# A nanobody against a Bacillales protein acetyllysine N-acetyltransferase

Our target is a protein acetyllysine N-acetyltransferase from Bacillales: MAIERLREWLLSSNNTVILTGAGMSTESGVPDFRSASGWWKQMDPRTVATTEALTDHYSLFHEFYKTRIENLEKVAPHEGHHILADWERRGLVSLIATQNVDGFHQLAGSQSVEELHGSIRSIRCHRCQQAAVMASFLNKASCAHCGGKLRPNVVLFGESLPQASWHRSMAAIKTAELVLVIGTSLEVYPVNQLPMMTTGKTVYINMDISQQTTPFDLTVRGKIKEVLQKLQI

Our starting nanobody, numbered sequentially along its chain: QVQLVESGGGLVQPGGSLRLSCAASGFTFSSAYMNWYRQVPGQGLEWVTSINSAGNTYYADSVKGRFTVSRDNPKSTVSLQMNSLKPEDTGVYYCMAVLLSIGFVRHWGQGTQVTVSS

Structure prediction before any mutation:
């Protein structure tokens, strides 16, 4: 029933936008560090993914992100990421806005992707903002230009979102006929406000729906890969 | 010029085997994320398998246990061994490379036809 209704809406929509979060990538083996199962070294990752940790506890910050980067090379997009990319190629999806930093949508072939929290796959100097190579970060090297600390291009707690990506995502959602929200608890401001900006239909797809109070027109509980496979578009 | 050229397709009976090859040139093959897709009649492109630069492999549920992807970096080739073929495996098989450079640059081959029919 819900799958059949969602299939109907996907096929009839002329403008579908998708918002994804950490739950989109857990079936690929990427931990959701916002859940108890994703905690690193029995520390809350949200205290390490901060500008304070970068400036005052760099060795901890560096080890956390080095571990994440190295583990990311051992996993890949799952079939669900590839399904979304195929929907885009067929004209069924206009844009993916993602909270994820893993690059898996792009790796699976999606072209129109807005990374609302940046990317773990590129590096910059925190002081001078110059780009740096990944190998320099992994080796804990200083910035070759200014001697500053290197960091991934992720949005840390305490930092502003990329403005161009935010504005393009907001504009796309406002005019969308259908918005799919996949694999996110919607707990992080300001991204959690995006789904309610549309006048179109909204669908929530997540393994856990028990804490979600946002009024969606349709809710589908299940493992993300399995739900997307069942749609058979 | 980047080039991907698939070969090894053909007609095979159900239960049979085929080995596809994808010859690559014009980029640093050893650092590329390599993929196989197939175009099934009346459907979109279906992801079949991937092999990353470290040699780790990933498979769609429909082919797991029957298909094996491999790469030969010195020869700049990706191969797909397809065993226990079924009629639903019929389609045009494409090799695709993703370069994890600026913008996730993607390159597609021209495809090779696989037909599983009695």
């Amino acid at each position: 029933m819900a799958i059949e209704r969602l299939r109907e809406w996907l096929l009839s929509s002329n403008n579908t936008v998708i918002l994804t979060g950490a739950g989109m990538s857990t079936e690929s083996g990427v931990p959701d560090f916002r859940s108890a199962s994703g905690w690193w070294k029995q520390m809350d990752p949200r205290t390490v993914a901060t500008t304070e940790a970068l400036t005052d506890h760099y060795s901890l910050f560096h080890e956390f992100y080095k571990t994440r980067i190295e583990n990311l090379e051992k996993v890949a997009p799952h079939e669900g990421h590839h399904i979304l990319a195929d929907w885009e190629r067929r004209g069924l999806v206009s844009l993916i806005a993602t909270q994820n930093v893993d690059g898996f949508h792009q790796l699976a072939g999606s072209q129109s992707v807005e990374e609302l929290h940046g990317s773990i796959r590129s590096i910059r100097c925190h002081r001078c903002q110059q780009a740096a190579v990944m190998a320099s970060f992994l080796n804990k090297a200083s910035c070759a230009h200014c001697g500053g600390k290197l960091r991934p291009n992720v949005v840390l707690f305490g930092e502003s979102l990329p403005q161009a990506s935010w504005h393009r995502s907001m504009a796309a959602i406002k005019t969308a006929e259908l918005v799919l929200v996949i694999g996110t608890s919607l707990e992080v401001y300001p991204v959690n406000q995006l789904p309610m900006m549309t006048t179109g239909k909204t669908v929530y797809i997540n393994m856990d729906i028990s804490q979600q109070t946002t009024p969606f027109d349709l809710t589908v509980r299940g493992k993300i890969k399995e739900v997307l496979q069942k749609l058979q578009i | 010029q980047v080039q991907l050229v698939e070969s090894g397709g053909g007609l095979v009976q159900p239960g049979g085997s085929l080995r596809l090859s994808c010859a690559a040139s014009g980029f640093t093959f050893s650092s590329a994320y390599m993929n196989w897709y197939r175009q099934v009649p009346g459907q979109g492109l279906e992801w079949v398998t991937s092999i990353n630069s470290a040699g780790n492999t990933y498979y769609a549920d429909s082919v797991k246990g029957r298909f094996t992807v491999s790469r030969d970096n010195p020869k700049s080739t990706v191969s797909l061994q397809m065993n226990s073929l079924k009629p639903e495996d019929t389609g045009v098989y494409y090799c695709m490379a993703v370069l994890l450079s600026i913008g996730f640059v993607r390159h597609w081959g021209q495809g090779t036809q696989v037909t599983v029919s009695s």

Every structure here comes from a model, and every effect on binding is predicted rather than measured.

## CDR1 and CDR3 around target L107

We begin with Y33I. In the nanobody's CDR1, Y33 rests against target A76 and L107. The prediction classifies this mutant as strongly affinity-reducing. The nanobody can no longer be placed on the target with confidence, so we have no new contacts to inspect. Since this is a single mutation, we can infer that a branched aliphatic side chain is a poor substitute for the flat ring. The starting sequence remains our working design.

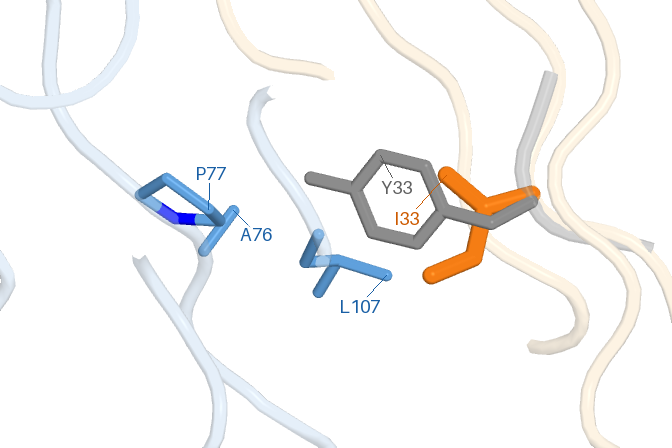
Y33I laid onto the earlier pose, with the old side chain in gray, the new one in orange, and target A76, P77 and L107 in blue. Only one of the repeated predictions is pictured each time, with dashes for its possible hydrogen bonds; the text goes by what most predictions agree on, which may be fewer bonds.

Here we examine Y33W with L100P. The nanobody's Y33 and its CDR3 residue L100 both lean on target L107. Predicted binding is greatly diminished, and again no reliable pose emerges. Tryptophan may be too bulky, or proline may bend CDR3 out of shape, but we cannot separate the two.

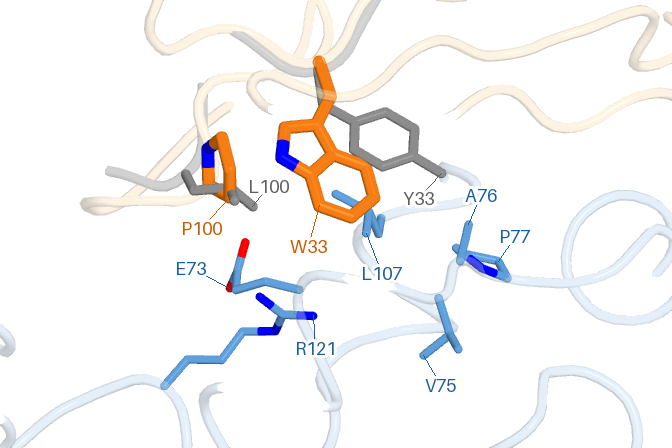
Y33W and L100P laid onto the earlier pose, near target A76, P77, L107 and R121.

Next come F104L and R106T, both in CDR3. F104 lies against target Q106, L107 and R121, and the nanobody's R106 against target G109 and Q111. Relative to the working design, computed binding persists essentially unchanged. The leucine holds on to Q106 alone, while the threonine hydrogen-bonds to Q111. Elsewhere, nanobody L100 loses target L107 and nanobody W108 picks up target R89. Gains and losses plausibly cancel, and we leave this pair behind.

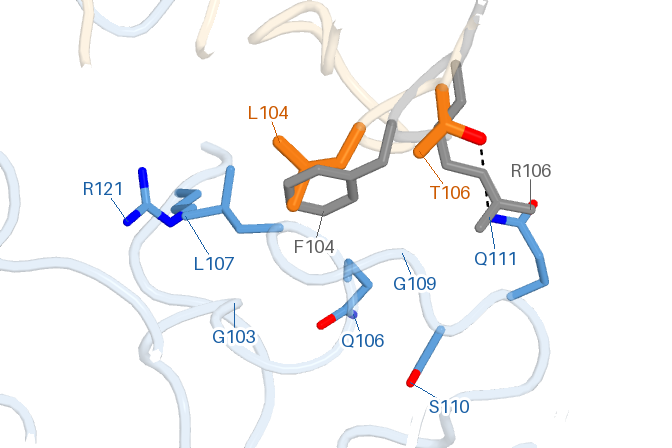
F104L and R106T beside target Q106, L107, G109, Q111 and R121.

Now take N35L in CDR1 with N56T in CDR2. N35 only grazes target H82, and N56 only grazes target E73 and K74. This mutant's predicted class is affinity-reducing, by a wide margin, and it has no trustworthy pose. Such faint contacts do not explain the loss. Perhaps one of these asparagines helps shape the nanobody's own binding surface.

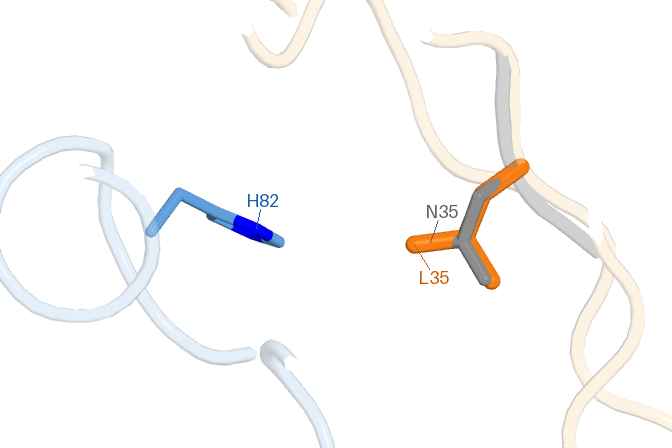
N35L laid onto the earlier pose, next to target H82.

Consider Y33F with F104Y, which removes a hydroxyl from the ring on target A76 and L107 and adds one to the ring on target Q106, L107 and R121. Modelled binding is practically unaffected, so the working design stands. Both rings keep their partners, F33 adds target P77, and nanobody R106 gains a hydrogen bond to the backbone of target S110. At position 33, the ring seems to matter more than its hydroxyl.

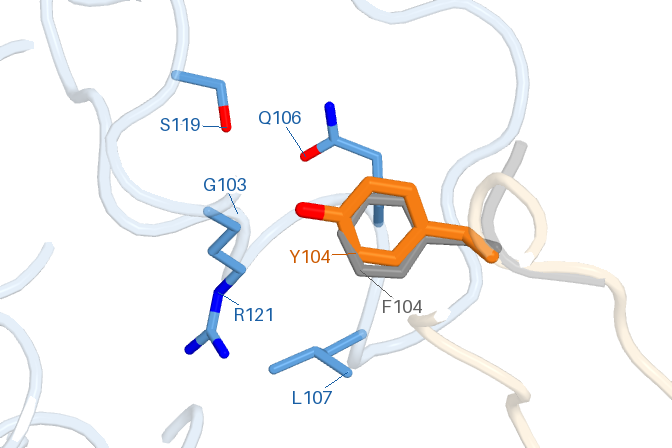
F104Y among target G103, Q106, L107, S119 and R121.

Our next mutant carries Y33V and R106K, changing the tyrosine on target A76 and L107 and the arginine on target G109 and Q111. Against the working design, predicted binding deteriorates sharply, and the model finds no convincing placement. Lysine may contribute, but valine is branched and ringless like isoleucine, which makes position 33 the likelier cause.

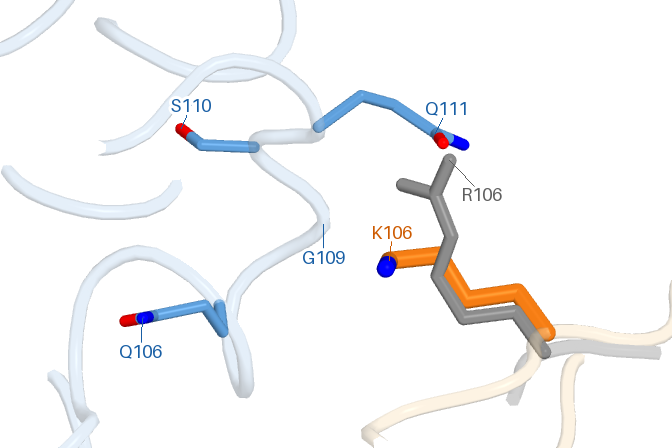
R106K near target Q106, G109, S110 and Q111.

## Along the CDR3 loop

We turn to L99E with I102K, putting charges in place of two hydrophobic CDR3 residues, neither of which touches the target consistently. The prediction classifies this mutant as affinity-enhancing, and it becomes the working design. The new side chains make no lasting target contact either, and nanobody D61 even loses its hydrogen bond to target Q229, so the contacts do not explain the gain. Charged residues may simply suit an exposed loop better, although we cannot credit either mutation alone.

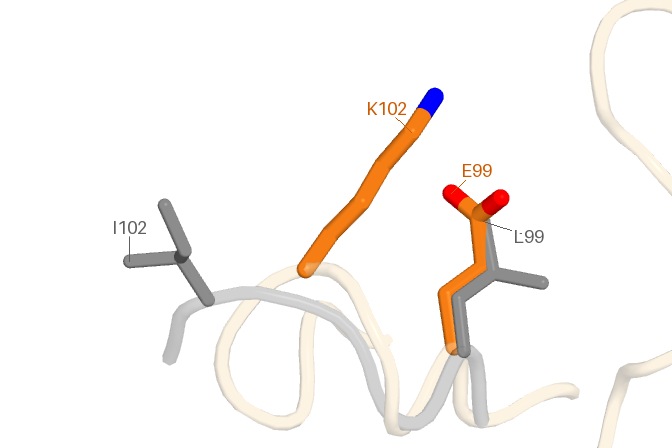
L99E and I102K, with no target residue close enough to be drawn.

Here we examine R106T by itself. In the working design, this arginine lies along target G109 and Q111 and hydrogen-bonds to the G109 backbone. Predicted binding is enhanced, and we carry the mutation forward with L99E and I102K. The threonine merely brushes those two residues, while nanobody Y37 now settles against target H82. A long, flexible arginine may cost more to hold in place than its contacts repay, and threonine generally suits extended backbone. Remember that R106T looks neutral alongside F104L in the starting sequence, so a companion mutation or a different background can mask a benefit.

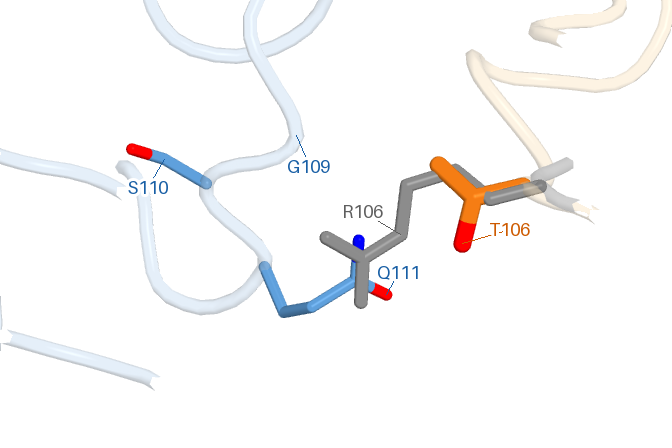
R106T beside target G109, S110 and Q111.

## CDR1 and CDR2 around target A76

Now we try Y33K with S50D. At this stage nanobody Y33 sits on target L107, and S50 has only a glancing contact with target H82. Relative to the working design, computed binding deteriorates severely. The lysine hydrogen-bonds to the L107 backbone, and the aspartate hardly reaches target A76 and H82. Nanobody A60 gains contact with target E79, but Y37 stops packing against H82. A likely reading is that partly burying charges costs more than a hydrogen bond returns, especially with the ring gone.

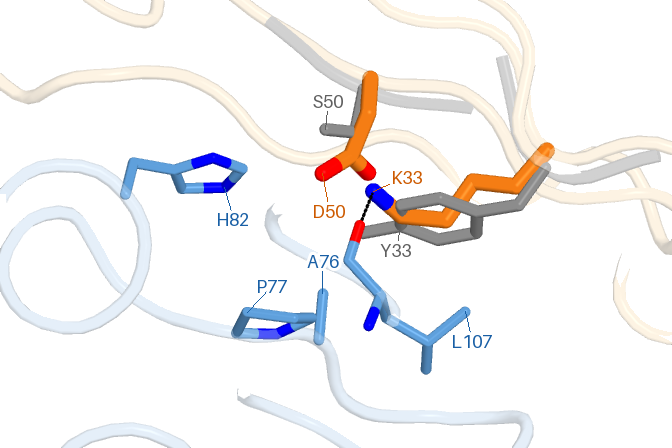
Y33K and S50D near target A76, P77, H82 and L107.

In CDR2, we take Y58V with Y59D. Y58 covers target K74, V75 and A76 and hydrogen-bonds to the K74 backbone, while Y59 just skims target E79. This mutant is predicted to be about affinity-neutral, and we do not adopt it. The valine retains only A76, and the aspartate has no stable partner. Nanobody D61 regains its bond to target Q229, but E46 comes near the like charge of target E79, and Y37 loses its packing on target H82. The contacts leave it unclear why so much loss is tolerated.

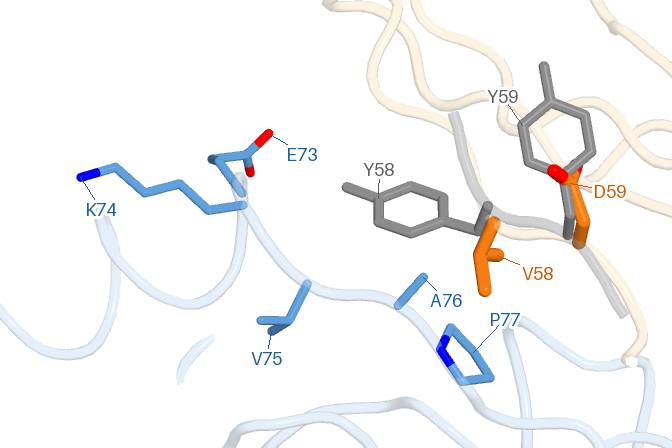
Y58V and Y59D along target E73, K74, V75, A76 and P77.

## CDR2 and CDR3, from target E73 to R121

Let us examine S53T with L100A. Nanobody S53 has no regular partner on the target, and L100 presses on target L107. Modelled binding is largely unaffected, and the working design stays. The threonine lightly touches target E73, the alanine scarcely reaches L107, and nanobody Y33 adds target P77. The full bulk of L100 appears dispensable, perhaps because other side chains also cover L107.

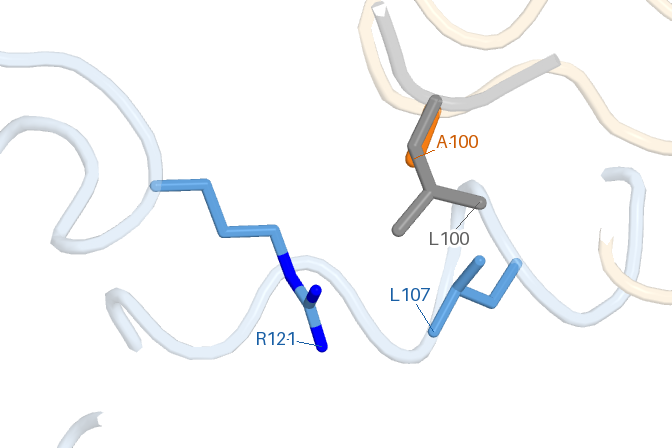
L100A beside target L107 and R121.

Next is L100N with F104L, changing the leucine on target L107 and the ring on target Q106, L107 and R121. Compared with the working design, predicted binding deteriorates greatly. The asparagine hydrogen-bonds to the R121 backbone, and the new leucine keeps the ring's partners and adds target G103. Nanobody T106 also bonds to target Q111. However, Y37 no longer packs against target H82, and D61 loses its backbone hydrogen bond to target E79. Since F104L is tolerated in an earlier pair, suspicion falls on the polar amide beside hydrophobic L107, though no mutant isolates it.

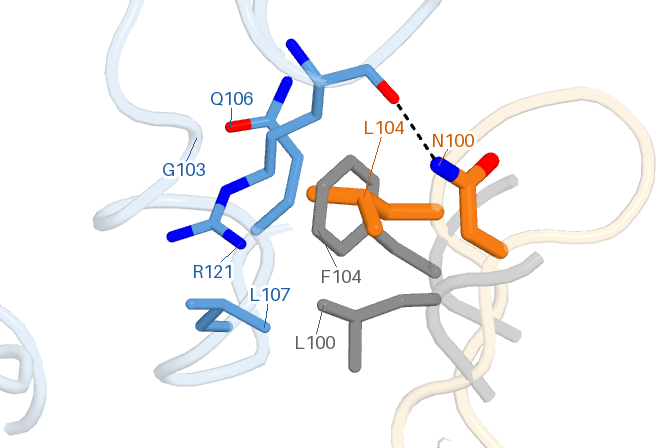
L100N and F104L among target G103, Q106, L107 and R121.

Now take Y58L with F104W. The nanobody's tyrosine spans target K74 to A76, and its phenylalanine meets target Q106, L107 and R121. The predicted classification is strongly affinity-reducing. The leucine keeps only A76, while the tryptophan keeps the old partners and adds target G103. Nanobody Y33 gains target P77, and E46 again approaches the like-charged target E79. Valine at 58 gives up the same contacts with little apparent cost, so the bulky tryptophan may be shifting the fit, although leucine's shape could also matter.

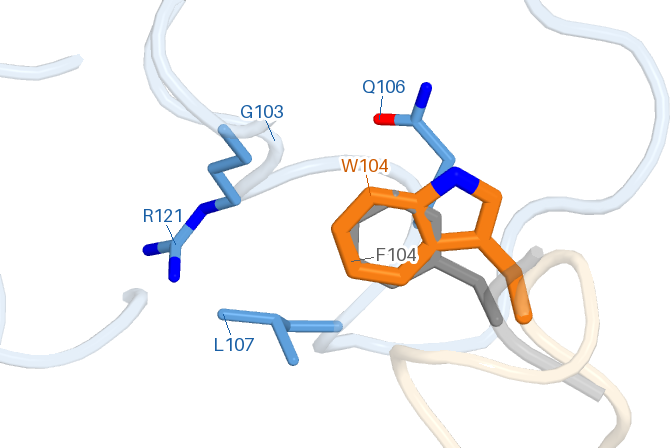
F104W among target G103, Q106, L107 and R121.

Here we examine Y58F with F104Y, at the same two rings, one over target K74 to A76 and the other on target Q106, L107 and R121. Predicted binding is enhanced, and both mutations join the working design. F58 gives up the backbone hydrogen bond but still covers K74, V75 and A76. Y104 keeps Q106 and L107 while releasing R121, and nanobody A60 gains target E79. Keeping both rings near their original size may allow a snugger fit. F104Y is neutral in its earlier pairing, but the background differs, so the credit stays with the pair.

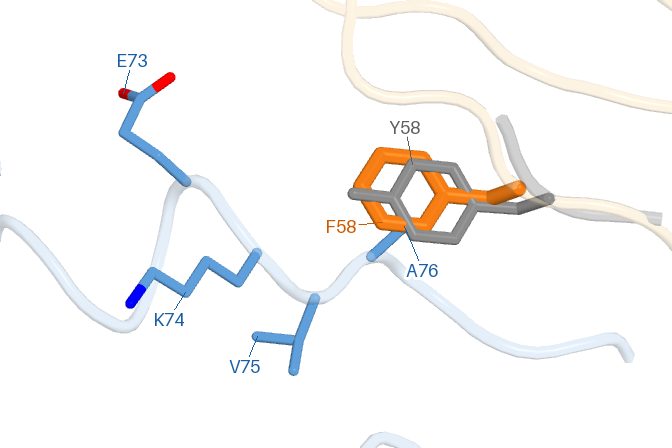
Y58F along target E73, K74, V75 and A76.

## The whole interface

Our best design combines Y58F, L99E, I102K, F104Y and R106T. It is predicted to bind far better than the start, with a confidently modelled interface.

Its sequence: QVQLVESGGGLVQPGGSLRLSCAASGFTFSSAYMNWYRQVPGQGLEWVTSINSAGNTFYADSVKGRFTVSRDNPKSTVSLQMNSLKPEDTGVYYCMAVELSKGYVTHWGQGTQVTVSS

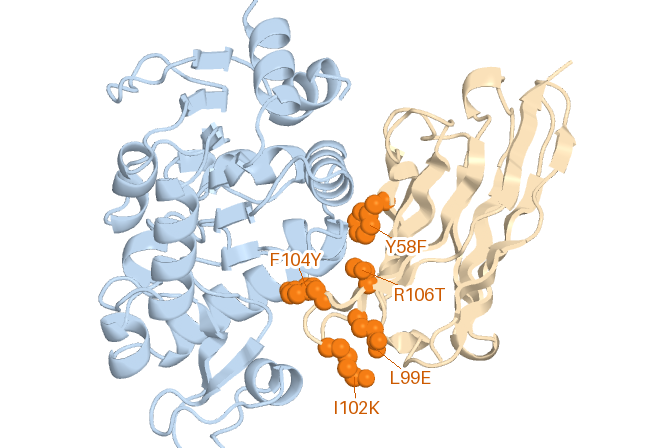
The final complex, with the target in pale blue, the nanobody in pale orange, and the side chains of Y58F, L99E, I102K, F104Y and R106T as orange spheres.

So what does this target want? The predictions favor a hydrophobic cover for target L107, supplied by nanobody Y33, V98, L100 and Y104. They also keep the framework engaged: Y37 and W47 hold target H82, L45 meets target D86 and R89, W108 rests on R89, and D61 forms a salt bridge with target K225. In CDR2, N52 and N56 hydrogen-bond to target E73. No mutant changes those framework residues, so their importance is inferred from contacts alone.

Where we have comparisons, the predictions favor tyrosine or phenylalanine at nanobody position 33, and phenylalanine at 58 paired with tyrosine at 104. They favor a nonpolar side chain at 100, threonine over arginine at 106, and glutamate with lysine at the noncontacting positions 99 and 102. They most clearly disfavor trading the ring at 33 for isoleucine. With the caution that paired mutations demand, they also argue against valine or lysine there, tryptophan at 33 or 104, proline or asparagine at 100, aspartate at 50, leucine at 58, and combining N35L with N56T.